Interviewer: How does a binder cover exposed hydrophobic side chains while satisfying the charged and polar groups right beside them? That is the problem at this site on the YodL-like protein, and our binder is a helical miniprotein of 80 residues.

The target sequence is: MLEKIIRPKSYTKTYDVTIFQTPQFGQRKGYEKVYRMAVPAQDRMEALNQTFRLFNVPDRMPGDYKGRYITTGDIIFIDEGRRGHFYFRLEPGGWREVNRVIIR

The starting binder is: MTPEEQVDEELRAFAEGKAAPFTGFLIVVRLATNLLKDEEEVREFMEKAIEVGEKLMTPADYELGKKQAAVRLRRWKAAQ

Predicted structure:
């Protein structure tokens, strides 16, 4: 009789996220890469909100982070390889997908 | 749009549930302290965000959010 193998089911993916900020809060140009990390999440929106949480709670923030606490105007880039490249800016009311050219 | 109007727009968006509750709460907190100069106004917007947040956030997120708002206000006051 074959033994039933129970495997843990994966409910999350790992998102490759990069945080972009302007040098000063409120600027509309001059975005710079400030941090890149892997974020476990079930979808892009969860990845965005988990990233926001991580960089707004100081005791969970990576010790080598040099950026501002994530706030409106900041951009998160999500690299899904062949599935696509997605840029989201935090705006009033939440995350909005934006065009890559806005960074440049 | 004035700084006060921008924060008020964000508070309304938070109250309407347009973003994930924890994200929406802290956007209001950060925007108020980034845009406003008057301590009484900052406190008023934070208190309104806390009142809305109690209804929208999980108990755990609400307590964490309040803690972060208090820390932010303390640091903002020290930098004035």
């Amino acid at each position: 009789m074959l033994e039933k193998i129970i495997r843990p089911k994966s409910y999350t993916k790992t998102y490759d996220v990069t945080i972009f900020q302007t040098p000063q809060f409120g600027q509309r140009k001059g975005y710079e890469k400030v941090y890149r990390m892997a974020v476990p999440a079930q979808d892009r929106m969860e990845a965005l909100n988990q990233t926001f949480r991580l960089f707004n709670v100081p005791d969970r923030m990576p010790g080598d982070y040099k950026g501002r606490y994530i706030t409106t105007g900041d951009i998160i880039f999500i690299d899904e390889g062949r599935r696509g490249h997605f840029y989201f800016r935090l705006e009033p009311g939440g995350w909005r997908e934006v065009n890559r050219v806005i960074i440049r | 749009m004035t700084p006060e109007e921008q924060v008020d727009e964000e508070l309304r968006a938070f109250a309407e549930g347009k973003a994930a509750p924890f994200t929406g709460f802290l956007i209001v907190v950060r925007l108020a302290t980034n845009l406003l100069k008057d301590e009484e106004e900052v406190r008023e917007f934070m208190e309104k965000a806390i009142e809305v947040g109690e209804k929208l956030m999980t108990p755990a997120d609400y307590e964490l959010g309040k803690k972060q708002a208090a820390v932010r206000l303390r640091r903002w006051k020290a930098a004035q």

Designer: Every structure and binding effect here is a computer prediction, with nothing measured. Each trial is compared with the incumbent, the best design so far.

Interviewer: Trial 1 combines L26Y, R30I and L35R in the binder's helix 2. What do the original residues touch?

Designer: L26 lies against target F52 and N56, R30 hydrogen-bonds to target N56 and contacts Y69 and T71, and L35 meets target F25. The variant is a far poorer predicted binder. Y26 keeps the same partners, but I30 touches F52 and T71 without the hydrogen bond, and R35 has no stable contact. Those losses may matter, though no mutation can be singled out.

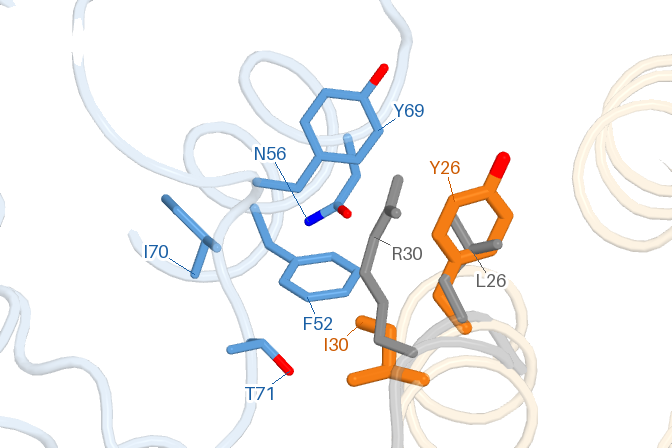
R30I and L26Y near target F52, N56, Y69, I70 and T71, with old side chains gray, new ones orange and target residues blue. Dashes in these pictures mark polar contacts in a single prediction; some don't hold up in repeat predictions, and the text doesn't count them.

Interviewer: What about F22H, R30L and D61Y in trial 2?

Designer: Besides R30's bond to target N56, these involve F22 in helix 2, resting on target R53 and V57, and D61 in helix 4, salt-bridged to R53. This is a much poorer predicted binder, with no reliable placement on the target. Removing a charge pair, a hydrogen bond and a hydrophobic ring together is probably too much.

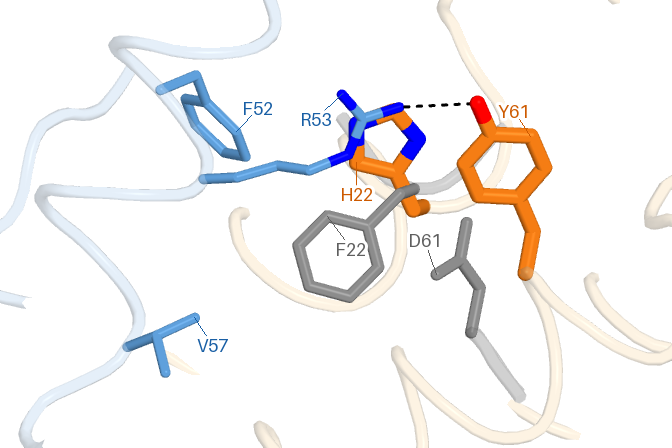
F22H and D61Y beside target F52, R53 and V57.

Interviewer: Trial 3 is D61Q alone, changing the partner of target R53.

Designer: That is enough to give a far poorer predicted binder. It has no dependable bound arrangement. Glutamine is polar but neutral, which suggests that the negative charge facing R53 helps anchor the binder.

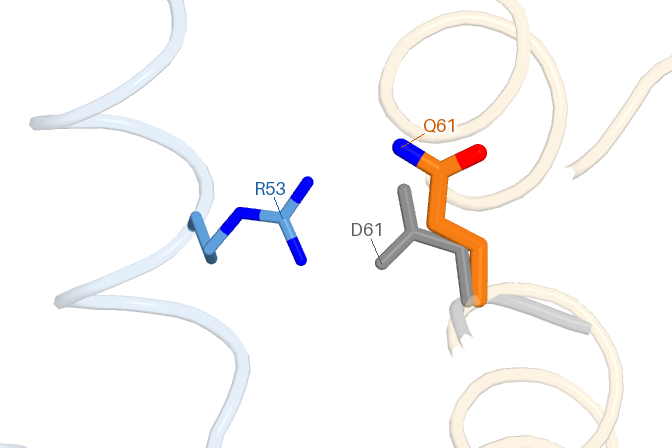
D61Q near target R53, with the variant laid onto the earlier design's pose.

Interviewer: Trial 4 makes L26M, where leucine touches target F52 and N56.

Designer: The result is a better predicted binder and becomes the incumbent. M26 lies against F52, and binder F22 now reaches that ring too. Unbranched, flexible methionine may let both side chains settle around it.

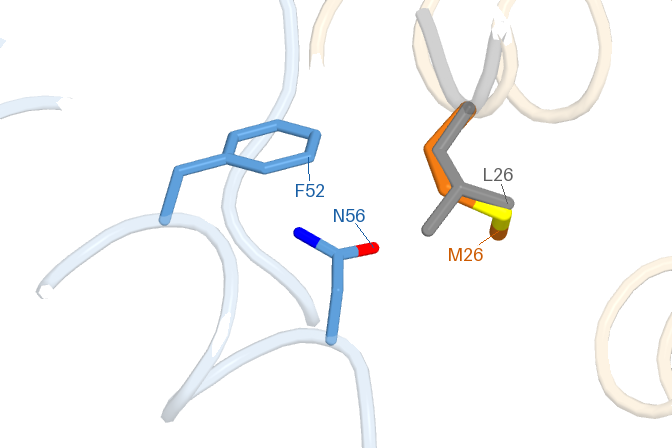
L26M beside target F52 and N56.

Interviewer: Trial 5 brings T23H, N34Y and D61E.

Designer: In helix 2, T23 hydrogen-bonds to target N49 and touches F52, while N34 rests on target F25. D61 pairs with target R53. We get a far poorer predicted binder whose position is uncertain. Glutamate keeps the charge, so its extra length or the bulk of either new ring could be responsible.

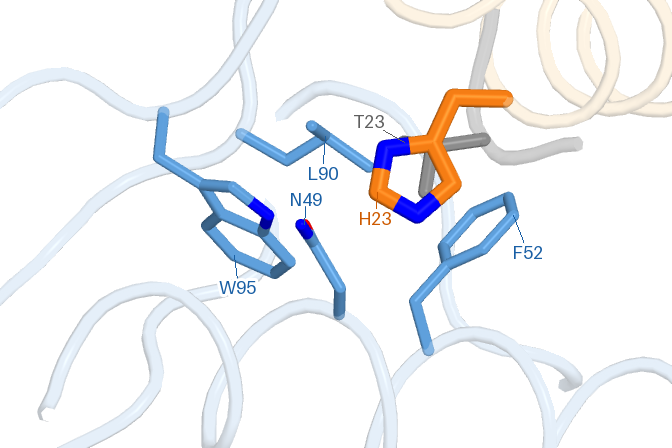
T23H among target N49, F52, L90 and W95.

Interviewer: And T23I by itself in trial 6, replacing the threonine bonded to target N49?

Designer: It too is a much poorer predicted binder. I23 contacts target N49, F52 and L90 but has no hydroxyl for the hydrogen bond, and binder A20 loses touch with N49. This spot seems to need a small polar side chain more than added hydrophobic surface.

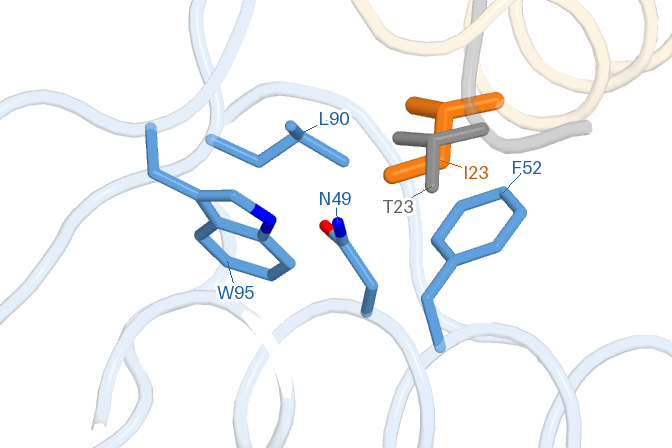
T23I among target N49, F52, L90 and W95.

Interviewer: Trial 7 combines F22D, M26Q and L64T.

Designer: F22 covers target F52, R53 and V57, M26 shares F52, and L64 in helix 4 meets V57. The combination makes a far poorer predicted binder, without a trustworthy pose. Each mutation makes a hydrophobic position polar, which likely undermines the cover over F52 and V57.

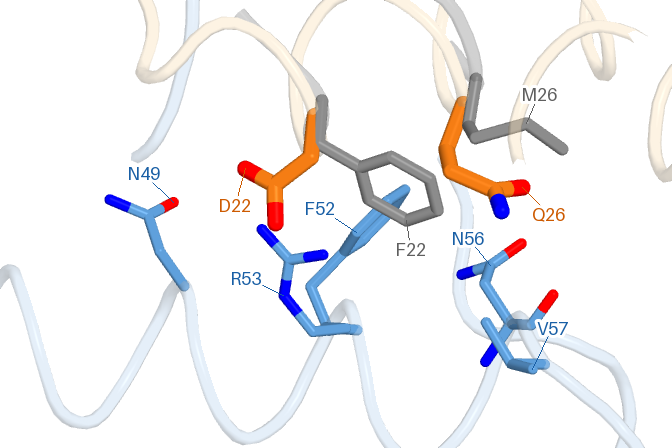
F22D and M26Q near target N49, F52, R53, N56 and V57, with the variant laid onto the earlier design's pose.

Interviewer: Trial 8 is L35V, at the leucine touching target F25.

Designer: Valine gives a poorer predicted binder. It only grazes F25. It is still hydrophobic, but one carbon shorter, so reach appears to matter.

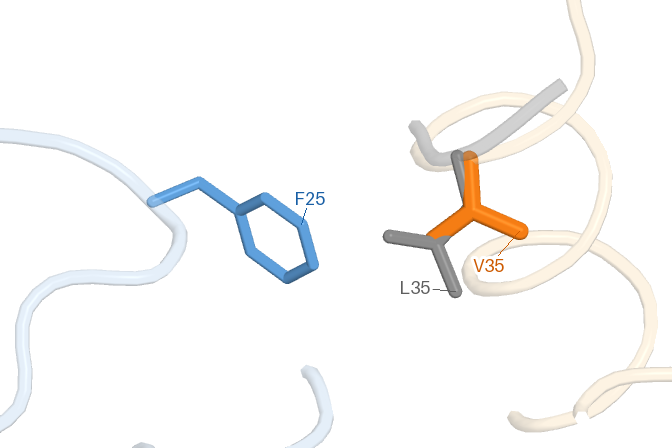
L35V beside target F25.

Interviewer: In trial 9, R30N replaces the arginine that bonds to target N56 and lies along Y69 and T71.

Designer: This is a better predicted binder, and N30 joins M26 in the incumbent. Asparagine keeps the N56 bond and T71 contact and adds a hydrogen bond to the backbone of target I70. Binder R72, in helix 4, now bonds to N56's side chain and backbone and touches Y69. The compact amide plausibly fits these polar groups while leaving room for R72.

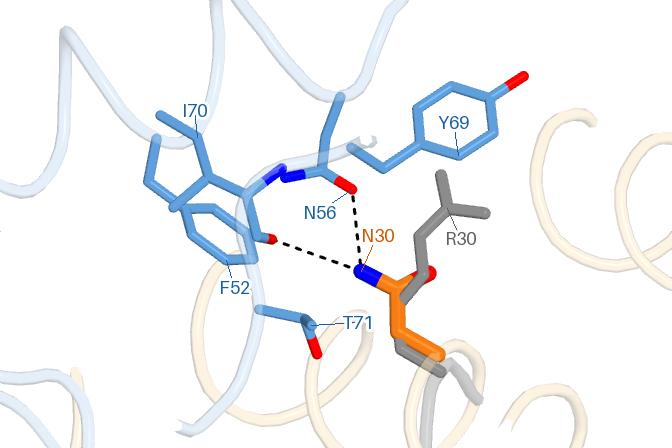
R30N among target F52, N56, Y69, I70 and T71.

Interviewer: What happens with K18R, F22I and L31M in trial 10?

Designer: Loop residue K18 touches target G93, F22 sits on target F52 and R53, and L31 in helix 2 brushes target F25, T71 and T72. The variant is a far poorer predicted binder. R18 keeps its contact and M31 packs more closely, but I22 hardly reaches its partners. Binder T23 loses its bond to target N49, and binder E10 trades its bond to G93 for one to T72. I suspect the missing aromatic ring, though that mutation is not isolated.

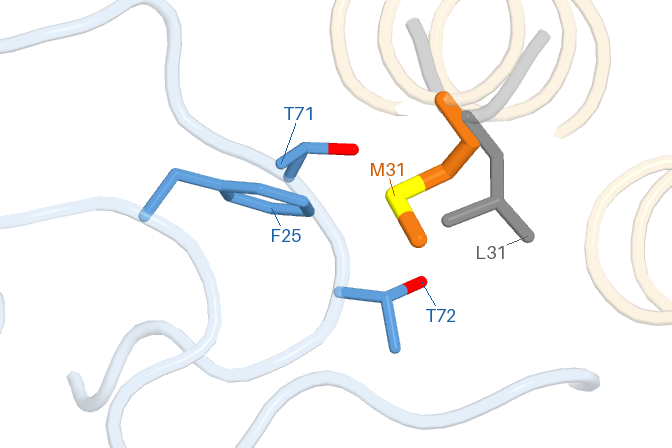
L31M near target F25, T71 and T72.

Interviewer: Trial 11 puts A13S in helix 1, where alanine just brushes target G93.

Designer: Predicted binding is about the same, so the incumbent stays. Serine also skims G93, and its hydroxyl apparently adds nothing useful.

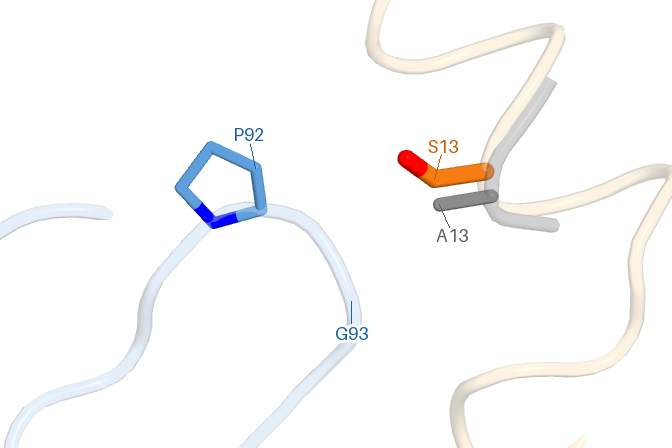
A13S beside target P92 and G93.

Interviewer: Trial 12 is R72Y, at the binder arginine that bonds to target N56 and contacts Y69.

Designer: It yields a poorer predicted binder. Tyrosine keeps those interactions, so its own contacts don't explain the drop. Binder F22 does lose contact with target F52, which may contribute.

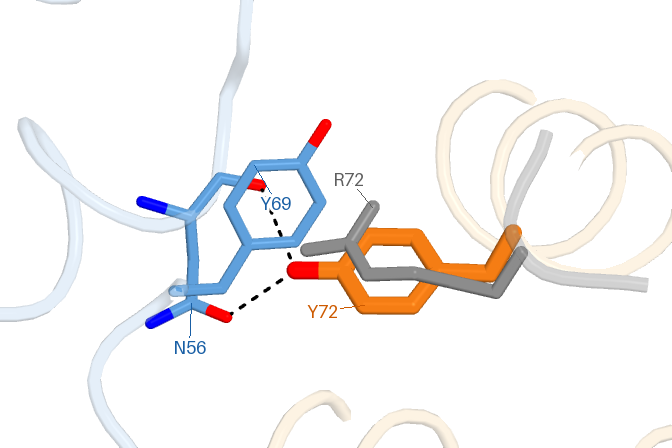
R72Y beside target N56 and Y69.

Interviewer: Trial 13 groups A19V, F22M and R72S.

Designer: Loop residue A19 lightly touches target G93 and G94, F22 covers target F52 and R53, and R72 engages target N56 and Y69. Together they give a much poorer predicted binder that cannot be placed reliably. Losing F22's ring, shortening R72 and crowding the loop are all possible causes.

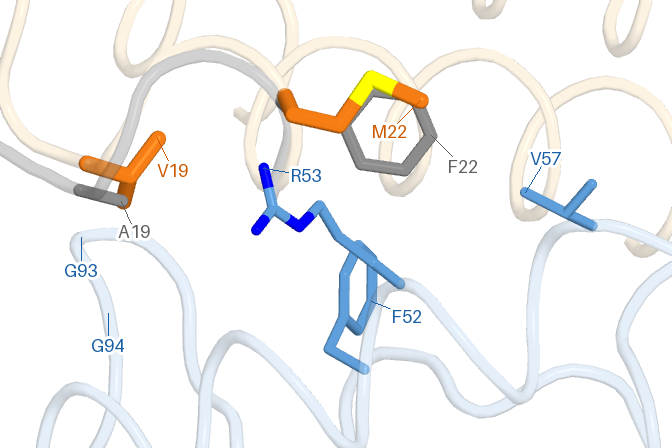
F22M and A19V near target F52, R53, V57, G93 and G94.

Interviewer: Trial 14 makes E9D in helix 1, where glutamate rests on target P92.

Designer: It is a comparable predicted binder and is not kept. D9 has no lasting target contact, while binder R75 gains packing against target Y69. E9's contact looks dispensable.

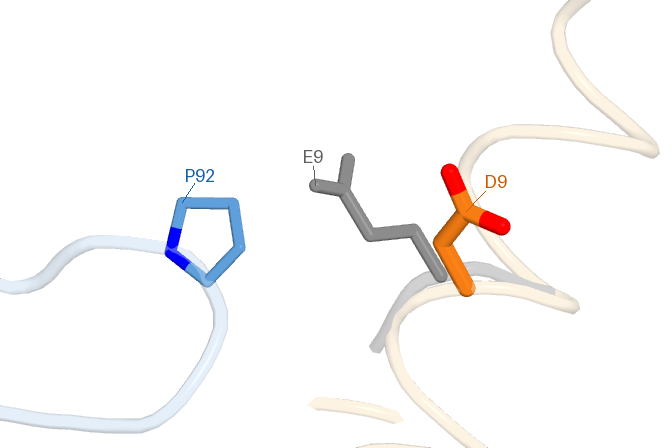
E9D beside target P92.

Interviewer: How about A13H, L31E and L35R in trial 15?

Designer: A13 grazes target G93, L31 skims target F25, T71 and T72, and L35 lies against F25. Predicted binding is essentially unchanged, and the incumbent stands. H13 covers target P92 and G93, E31 hydrogen-bonds to T72, and R35 contacts F25 this time. The cost of pulling polar groups out of water may offset the new contacts.

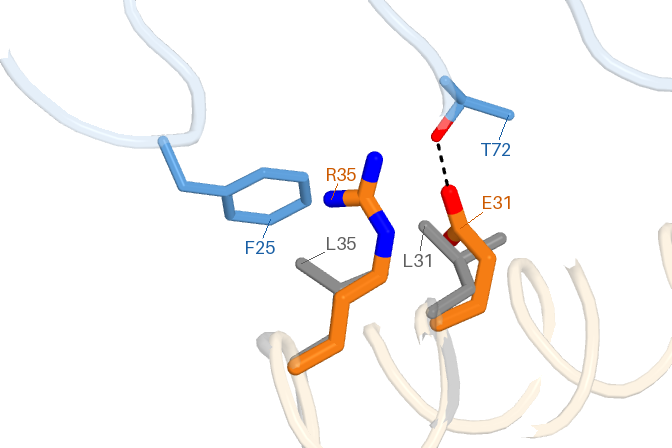
L31E and L35R near target F25 and T72.

Interviewer: Trial 16 combines E10A, A13M and E40A.

Designer: In helix 1, E10 touches target P92 and bonds to the backbone of G93, which A13 only brushes. E40 in helix 3 has no stable target contact. This variant is a better predicted binder and becomes the incumbent. A10 scarcely reaches P92, but M13 lies across P92 and G93, and binder I27 exchanges target F52 for T72 and P92. Hydrophobic cover on this loop may outweigh the lost hydrogen bond, though the credit belongs to the set.

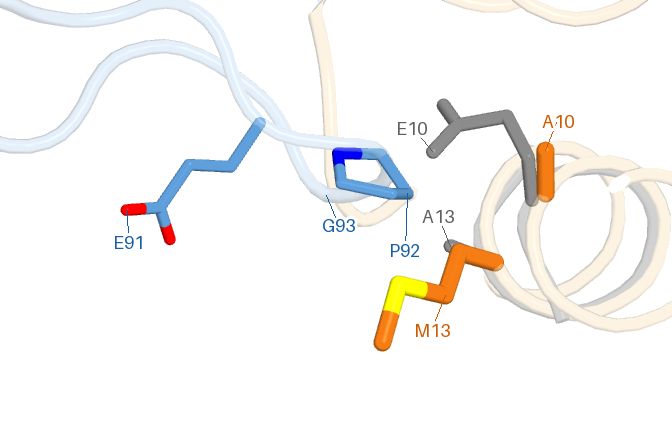
E10A and A13M beside target E91, P92 and G93.

Interviewer: Which design is best overall?

Designer: That one, carrying E10A, A13M, L26M, R30N and E40A. It is a far better predicted binder than the start, with a confidently modelled interface.

Its sequence is: MTPEEQVDEALRMFAEGKAAPFTGFMIVVNLATNLLKDEAEVREFMEKAIEVGEKLMTPADYELGKKQAAVRLRRWKAAQ

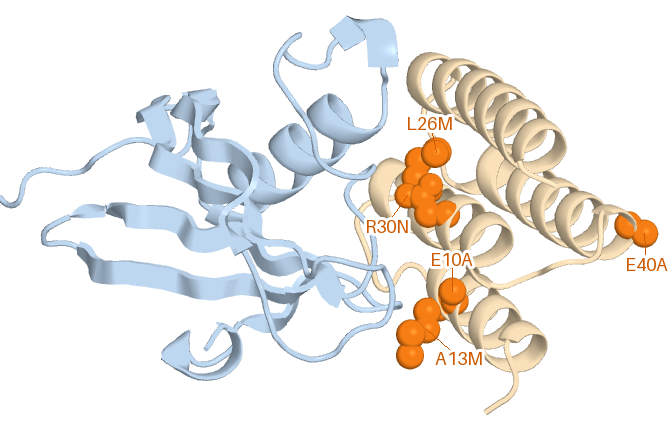
The final complex, with the target pale blue, the binder pale orange and side chains that differ from the start as orange spheres.

Interviewer: So what does this target want from a binder?

Designer: The predictions favor hydrophobic cover with closely fitted polar partners. On the binder, that means flexible M26 and probably an aromatic ring at position 22 over target F52, L64 against target V57, and enough length at position 35 to reach target F25. M13 and I27 cover the target loop at P92, though that evidence comes from combined mutations.

The favored polar partners are negatively charged D61 for target R53, the small hydroxyl-bearing T23 for target N49, the short amide of N30 for target N56 and the I70 backbone, and R72 for target N56 and Y69.

The predictions argue against neutralizing D61, making position 23 bulky or hydrophobic, shortening L35 or putting tyrosine at binder position 72. They also disfavor turning positions 22, 26 and 64 polar together. Extra contacts alone do not ensure a better predicted binder, since each side chain's size and chemistry must suit the surface it faces.